Engineer: The target is a bacterial L-rhamnose mutarotase, and the site is a mostly helical surface bordered by strands and loops. The binder is a nanobody.

Target sequence: MKRIGMVIGLRDEHEAEYRRLHAGEGVRDLLAQANIRNFTIYLTRFPDGQLYEFAHYEYVGADYEGDMARLAAHPRNIEWLKMCDPMQVPLPGSDGWTVMEEVYHND

Starting nanobody: QWQLVESGGGLVQAGGSLRLSCTASGFISRNSIMGWYRQTAGNEREWVAFITSSGRTYYADSVEGRFTISRDNAKNTVYLQMNSLKPEDTAVYYCAALELNPNFLYVKAYWGQGTPVTVSS

This is the structural model for those sequences.
């Protein structure tokens, strides 16, 4: 099992739409088919005034690269990410989400 | 502006072979996947085969063992060798290039205009 934690900025003018999209079904079935479990996104505003999304998920499959390639290639996932990408602000030095280092895990 | 140009489609008898090619004009990032989708009338596009920049290949169950995808990075071209063709393979075939970030949560897709393939019985 892999645990992934990651962070990205969210544009203020898109917060309401972002929340609405993630309250629906979106691509939840595709994530499950890719062996992704417990995908959780937290949203908070930092003292610098920027909204940040902090996400965590677990991967329970056997072929991570293959599962992610099939997910990435799925037409519904492509359209989903096309909607979400303009709403987000990558950290400097990244072109998308920044993967964070895991420093503690308790079952 | 990225453009993908497909070629190699046509009419072929069942059991025959075709080789599709797709050439990208412009620059596609090192973290890209290139491959093929197909679409029949009244249905969603389905993925067929993909190849990563490192050369790993992935196939839909319906074509595994019959189709082979390959990539020529010097020519910025991907090929789909289609052998043992069946009438069920009749579709419009679309080339795709997918720009990914390393965690696969950002995808930008580029599509060709499609090349028709007809497999007669």
């Amino acid at each position: 099992m892999k645990r992934i934690g990651m962070v990205i900025g969210l544009r203020d003018e898109h917060e309401a739409e972002y929340r609405r999209l993630h309250a629906g079904e979106g691509v939840r079935d595709l994530l499950a088919q890719a062996n992704i479990r417990n995908f959780t996104i937290y949203l908070t505003r930092f003292p610098d005034g920027q909204l940040y999304e902090f996400a965590h998920y677990e991967y329970v499959g056997a072929d991570y690269e293959g599962d992610m390639a099939r997910l990435a290639a799925h037409p519904r996932n492509i359209e989903w990410l096309k909607m979400c990408d303009p709403m987000q602000v990558p950290l400097p030095g990244s072109d998308g989400w920044t993967v964070m280092e895991e420093v503690y895990h308790n079952d | 502006q990225w453009q993908l140009v497909e070629s190699g489609g046509g009419l072929v008898q069942a059991g025959g072979s075709l080789r599709l090619s797709c050439t990208a004009s412009g620059f596609i990032s090192r973290n890209s996947i290139m491959g093929w989708y197909r679409q029949t009338a009244g249905n969603e596009r389905e993925w067929v085969a993909f190849i990563t920049s490192s050369g790993r290949t992935y196939y839909a169950d319906s074509v595994e063992g019959r189709f082979t995808i390959s990539r020529d990075n010097a020519k910025n071209t991907v090929y789909l060798q289609m052998n043992s063709l069946k009438p069920e393979d009749t579709a419009v075939y679309y080339c795709a290039a997918l720009e990914l970030n390393p965690n696969f949560l950002y995808v930008k897709a580029y599509w060709g205009q499609g090349t028709p393939v007809t497999v007669s019985s």

How do the two meet?

Analyst: The structures and binding outcomes here are all computational estimates, and none has been measured. Numbering is sequential along each chain, with no antibody scheme. The nanobody's framework and all three CDR loops gather around the target's helical stretch from Tyr64 to Ala73. Framework Tyr37 hydrogen-bonds to the backbone of target Ala73, and Arg56 in CDR2 forms salt bridges with target Asp63 and Glu65. CDR3 also reaches target Met6, Ile78 and Leu81.

Engineer: What does the first step, Phe50Trp/Asn101Trp, do to the nanobody?

Analyst: It ranks worse than the start, which remains the running best. Phe50 in CDR2 rests on target Ala73, while Asn101 in CDR3 grazes the target loop from Asp95 to Trp97. With two bulky tryptophans, the nanobody cannot be placed reliably, so contacts cannot show which is responsible.

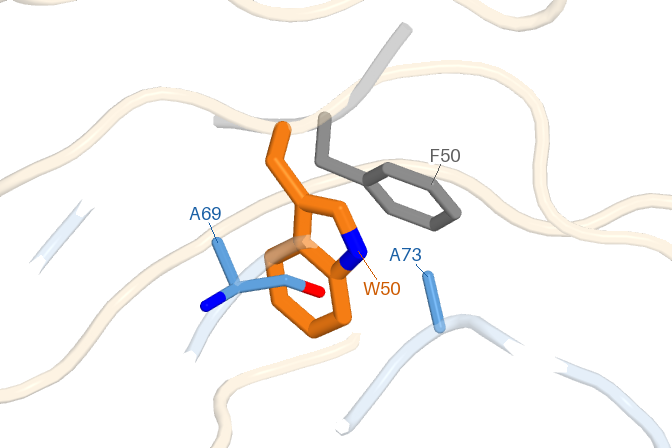
Phe50Trp, with the old side chain in gray, the new one in orange, and target Ala69 and Ala73 in blue. The close-ups each come from a single predicted structure, whose polar contacts are dashed; the text counts only contacts that most of the models share.

Engineer: What about Thr52Leu in CDR2?

Analyst: This ranks better and becomes the running best. Threonine only brushes target Glu65, whereas leucine packs against it. The longer nonpolar side chain probably covers the carbon stem of the glutamate, which offers packing surface despite its charged tip.

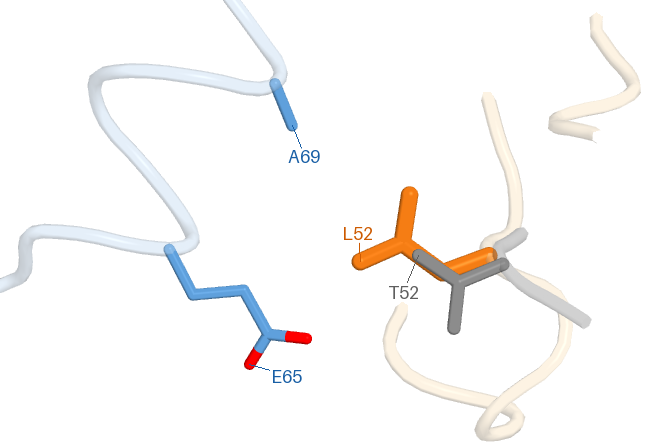
Thr52Leu beside target Glu65 and Ala69.

Engineer: With Leu52 in place, how does Asn101Val/Phe104Tyr fare?

Analyst: It is expected to be a weaker binder, so neither substitution stays. Val101 loses asparagine's faint contact with the target loop. Tyr104, also in CDR3, keeps phenylalanine's contact with target Met68 and adds target Tyr64. This step alone cannot separate their effects.

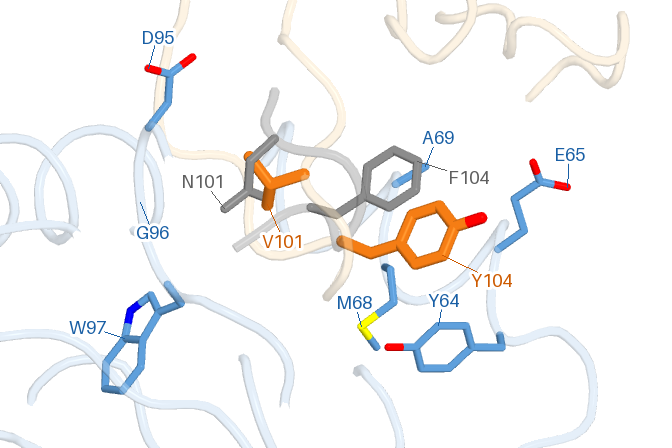
Asn101Val/Phe104Tyr among target residues including Tyr64, Met68 and Trp97.

Engineer: And Tyr58Phe, back in CDR2?

Analyst: That ranks far better and joins Leu52 in the running best. Tyrosine lies against target Gly66 and Arg70, and phenylalanine adds Ala69. Glycine and alanine leave a shallow patch on the helix, which may suit a ring with no hydroxyl to accommodate. The gain comes even though binder Arg56 now sits near the like charge of target Arg70.

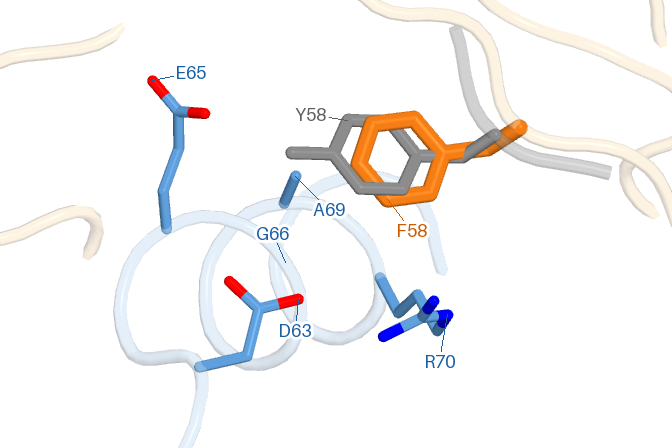
Tyr58Phe with target Gly66, Ala69 and Arg70.

Engineer: What happens with Pro102Arg?

Analyst: The ranking is about the same, and proline stays. Neither side chain at this CDR3 position keeps a consistent contact with the target, so the added charge has no evident partner.

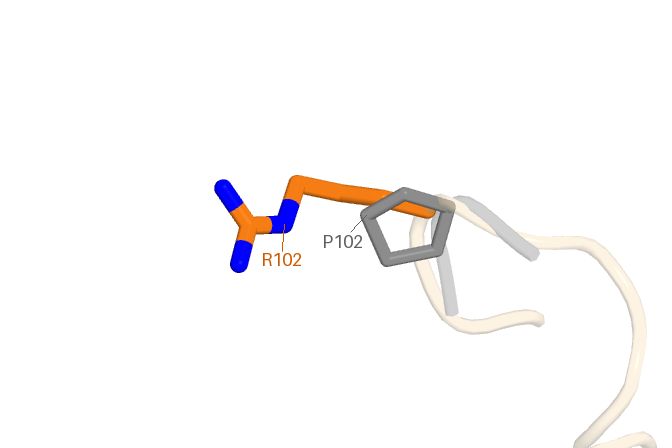
Pro102Arg, with no target residue near enough to draw.

Engineer: How about Phe104Tyr by itself?

Analyst: It ranks level with the running best and is not kept. Both rings lean on target Met68. That hints that Asn101Val is the costly half of the earlier pair, although the running best has changed since then.

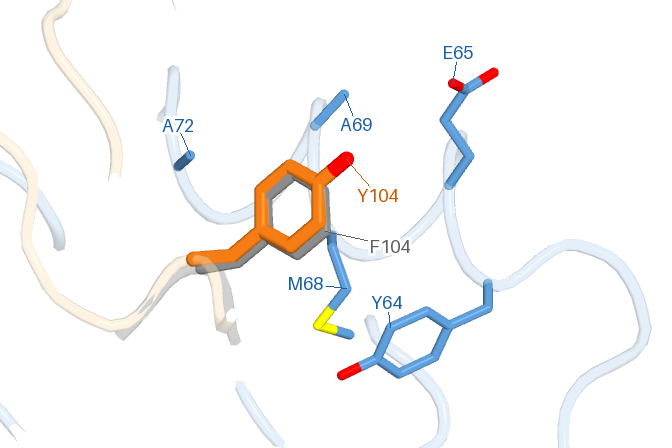
Phe104Tyr near target Tyr64, Met68 and Ala72.

Engineer: Where does Thr57Ile/Asn101Gly land?

Analyst: A stronger binder is expected, and both substitutions carry forward. Position 57 in CDR2 has no stable target contact before or after, and Gly101 gives up a light touch on target Gly96 and Trp97. Elsewhere, framework Trp47 gains packing on target Arg70 and Ala73, and binder Arg56 is no longer close to target Arg70. The benefit may be an indirect adjustment of the fit, and neither substitution can take sole credit.

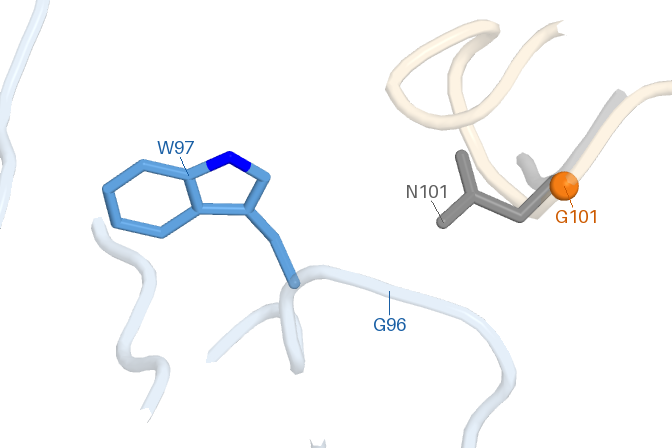
Asn101Gly beside target Gly96 and Trp97.

Engineer: What comes of Asn103Tyr/Phe104Tyr in CDR3?

Analyst: The ranking hardly moves, so the running best stands. Tyr103 settles against target Ile4, Tyr64 and Val99, which asparagine only skims. Tyr104 keeps target Met68 but trades Ala69 and Ala72 for Tyr64. The gains and losses may cancel, or these contacts may matter little.

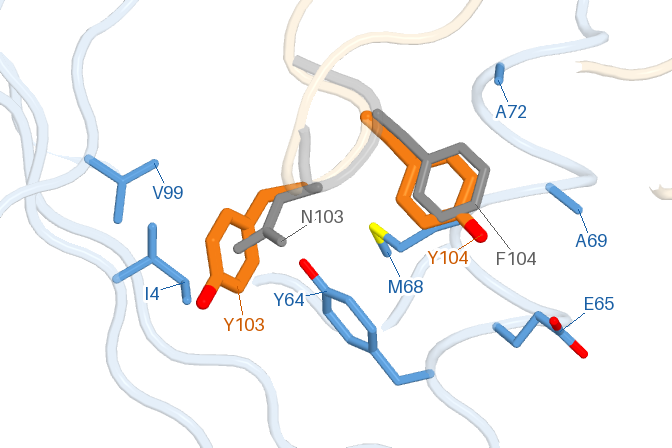
Asn103Tyr/Phe104Tyr with target residues including Ile4, Tyr64, Met68 and Val99.

Engineer: And Phe50His/Leu98Phe?

Analyst: It ranks far worse. Phe50 covers target Ala69, Arg70 and Ala73, but the smaller, more polar histidine keeps only Ala73. Leu98 in CDR3 sits against target Ala73 and Ile78, while phenylalanine there just grazes Ala72. The nanobody shifts: CDR3 gains contacts with target Val99 and Tyr64, but framework Tyr37 loses its hydrogen bond and its packing on target Pro75, and framework Trp47 leaves target Arg70. Either substitution, or both, could be unseating the central contacts.

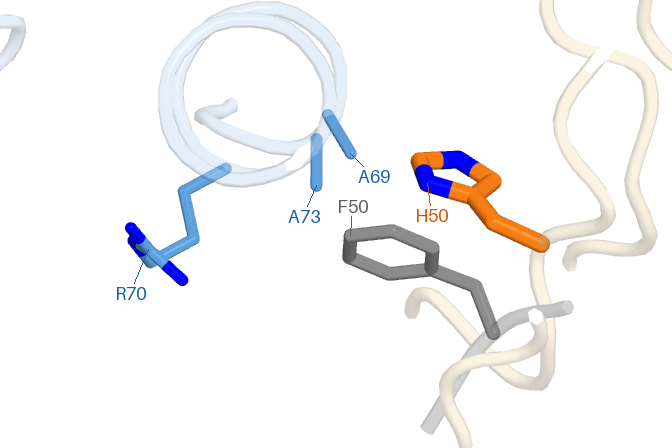
Phe50His facing target Ala69, Arg70 and Ala73.

Engineer: What if Phe58Tyr puts the hydroxyl back?

Analyst: The result is expected to be a far weaker binder. The ring loses target Ala69, and binder Trp47 loses target Ala73. This mirrors the earlier step at position 58 and supports the inference that the hydroxyl interferes with seating on the helix.

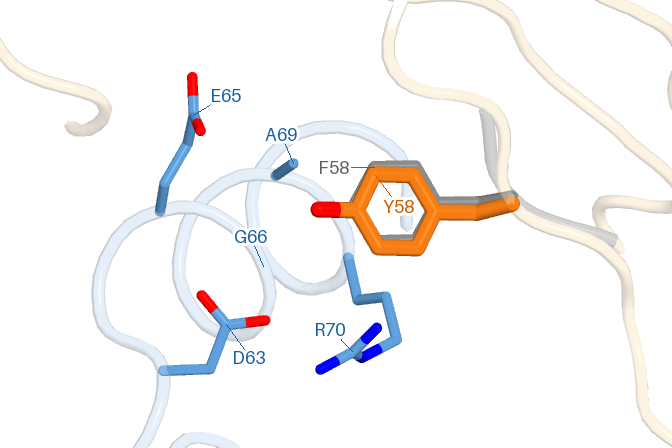
Phe58Tyr beside target Gly66, Ala69 and Arg70.

Engineer: How does Arg56Ile compare with the running best?

Analyst: It ranks far worse. Isoleucine still touches target Glu65, but without a charge it cannot replace the salt bridges to Asp63 and Glu65. Binder Trp47 also loses target Arg70. Nonpolar packing seems a poor exchange for charge pairing at this acidic spot.

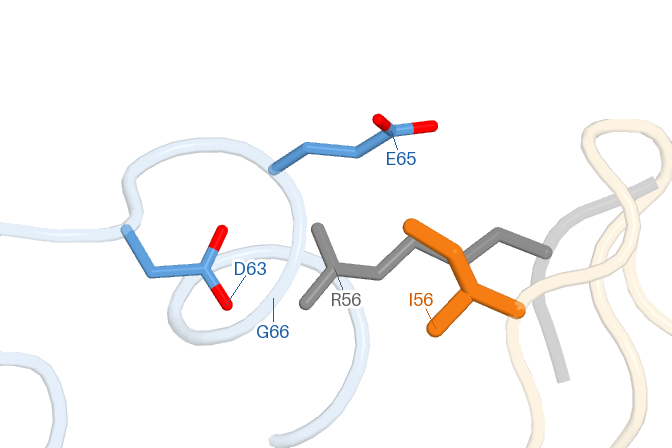
Arg56Ile near target Asp63, Glu65 and Gly66.

Engineer: And Arg56Thr at the same position?

Analyst: A weaker binder is expected. Short, neutral threonine loses both salt bridges and scarcely reaches target Glu65, so polarity alone appears insufficient. The contacts do not clearly explain why it costs less than isoleucine.

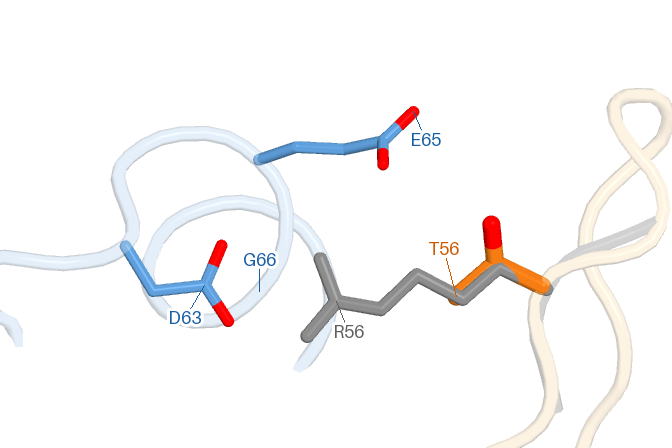
Arg56Thr with target Asp63, Glu65 and Gly66.

Engineer: What does Leu100Val do in CDR3?

Analyst: It leaves the ranking essentially unchanged, and leucine stays. Either side chain makes only glancing contact with target Ala72. Binder Ile33 loses its contact with target Ala69, with no apparent penalty.

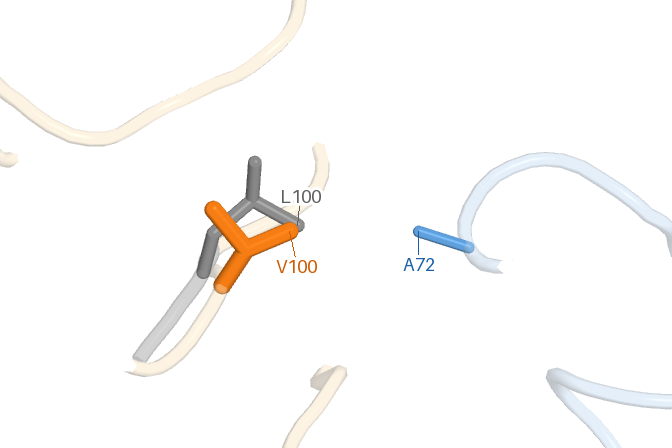
Leu100Val next to target Ala72.

Engineer: How about Phe58Tyr/Val107Thr?

Analyst: The pair ranks far worse. Tyr58 retains only target Gly66, and binder Trp47 loses target Ala73. In CDR3, Val107 nestles against target Ala72 and Leu81, while the similarly sized but polar threonine merely brushes them and Ile78. Phe58Tyr alone already brings a large drop, so the cost of Val107Thr is uncertain.

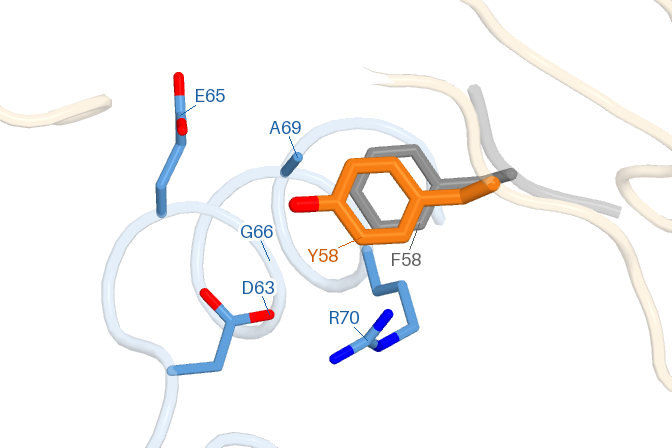
Phe58Tyr near target Gly66, Ala69 and Arg70.

Engineer: What is the outcome for Phe58Leu?

Analyst: It is expected to be a weaker binder. Leucine only skims target Gly66, Ala69 and Arg70, where phenylalanine lies snugly. Binder Phe50 loses target Ala69 and Arg70, and binder Trp47 loses target Ala73, though binder Phe104 gains target Tyr64. The flat ring probably supports its neighbours' packing in a way that a branched chain cannot.

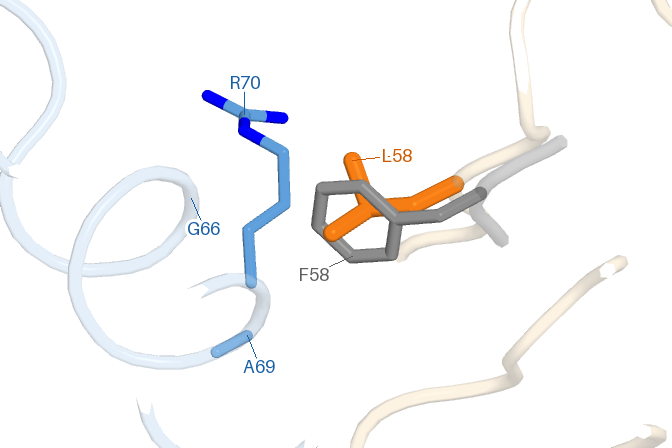
Phe58Leu facing target Gly66, Ala69 and Arg70.

Engineer: And Phe58Pro/Asn103Asp?

Analyst: That ranks far worse. Proline removes the aromatic ring from the target helix, and aspartate puts a charge where Asn103 lightly meets target Ile4, Tyr64 and Val99. Either might hurt, but the modelled complex is too uncertain to give new contacts.

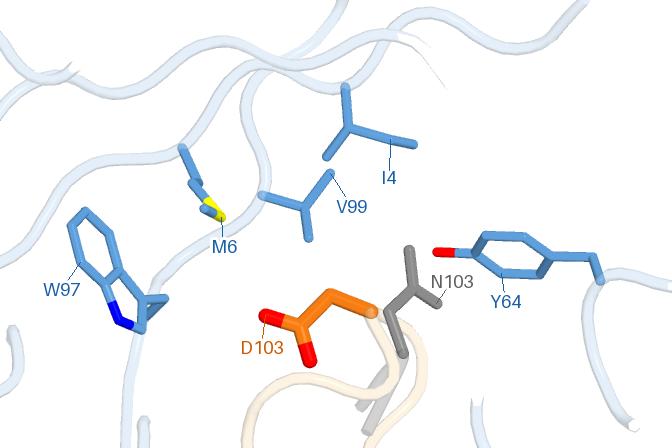
Asn103Asp among target residues including Ile4, Tyr64 and Val99.

Engineer: Where does Leu98Ile/Phe104Tyr rank?

Analyst: About even with the running best, which stays. Ile98 loosens leucine's packing on target Ala73 and Ile78, Tyr104 keeps target Met68 but drops Ala69 and Ala72, and binder Ile33 loses target Ala69. The thinner contacts do not explain the steady ranking, but these conservative substitutions appear tolerated together.

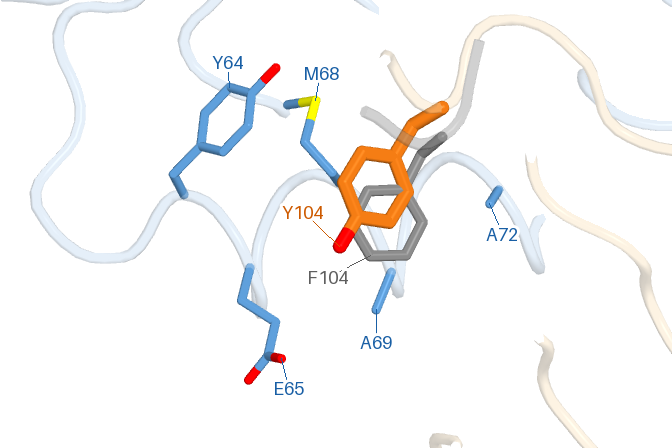
Phe104Tyr beside target Met68, Ala69 and Ala72.

Engineer: What about Ile28Thr in CDR1?

Analyst: Predicted binding is much the same, and the substitution is not kept. Neither residue holds a contact with the target, which probably explains why polarity matters little here.

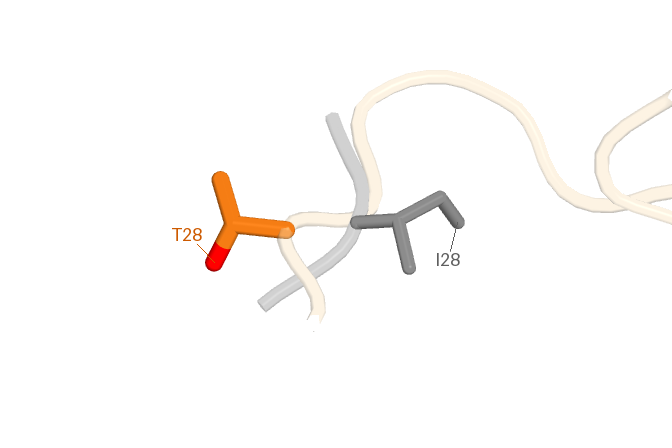
Ile28Thr, with no target residue close enough to show.

Engineer: How does Arg56Lys fare?

Analyst: It ranks worse. Lysine keeps the salt bridge to target Asp63 but loses the one to Glu65, and binder Trp47 loses target Ala73. Arginine's broad guanidinium group can plausibly span both acids where lysine's single amine serves just one.

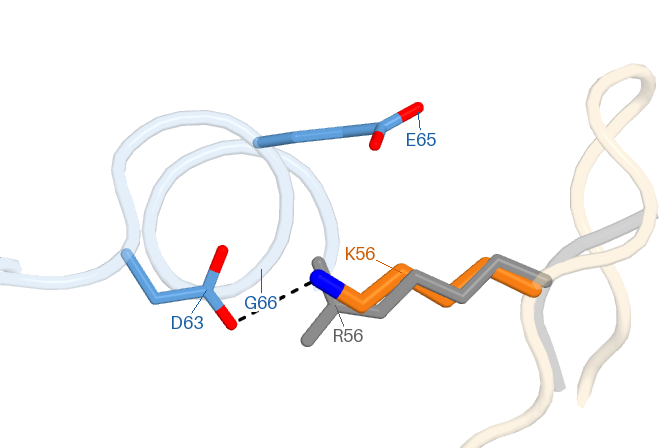
Arg56Lys beside target Asp63, Glu65 and Gly66.

Engineer: Which design is best overall?

Analyst: The one carrying Thr52Leu/Thr57Ile/Tyr58Phe/Asn101Gly. It ranks far better than the start, and its interface is predicted with confidence.

Its sequence: QWQLVESGGGLVQAGGSLRLSCTASGFISRNSIMGWYRQTAGNEREWVAFILSSGRIFYADSVEGRFTISRDNAKNTVYLQMNSLKPEDTAVYYCAALELGPNFLYVKAYWGQGTPVTVSS

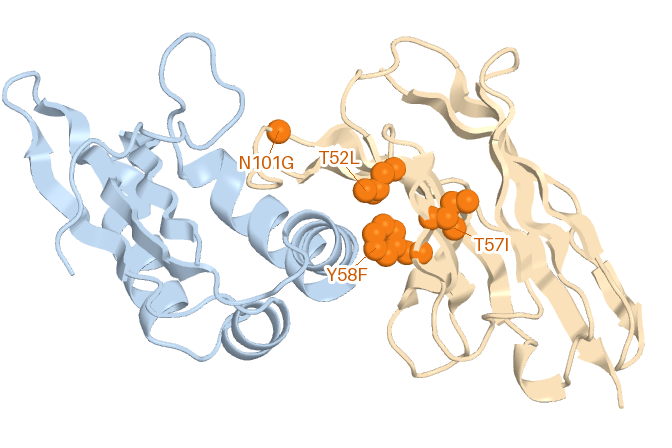
The whole final complex, with the target in pale blue, the binder in pale orange and side chains that differ from the start as orange spheres.

Engineer: So what does this target want from a binder?

Analyst: The predictions favor nonpolar packing along the target helix at Gly66, Ala69, Arg70 and Ala73. On the binder, phenylalanine is the best residue tried at 58, working alongside Phe50 and Trp47, while Tyr37 supplies a hydrogen bond to the target backbone. At the target's acidic Asp63 and Glu65, they favor binder Arg56 bridging both, with Leu52 packed against the glutamate. The binder's Ile57 and Gly101 are favored as a pair, apparently indirectly.

In CDR3, Leu98, Phe104 and Val107 extend the nonpolar contact, though their individual importance is less clear and tyrosine serves about as well at 104. The substitutions tried at binder positions 28, 100 and 102 make little difference. The predictions argue against adding a hydroxyl or removing the aromatic ring at 58, and against replacing Arg56, even with lysine. They also suggest caution about replacing Phe50, although that evidence comes only from paired substitutions.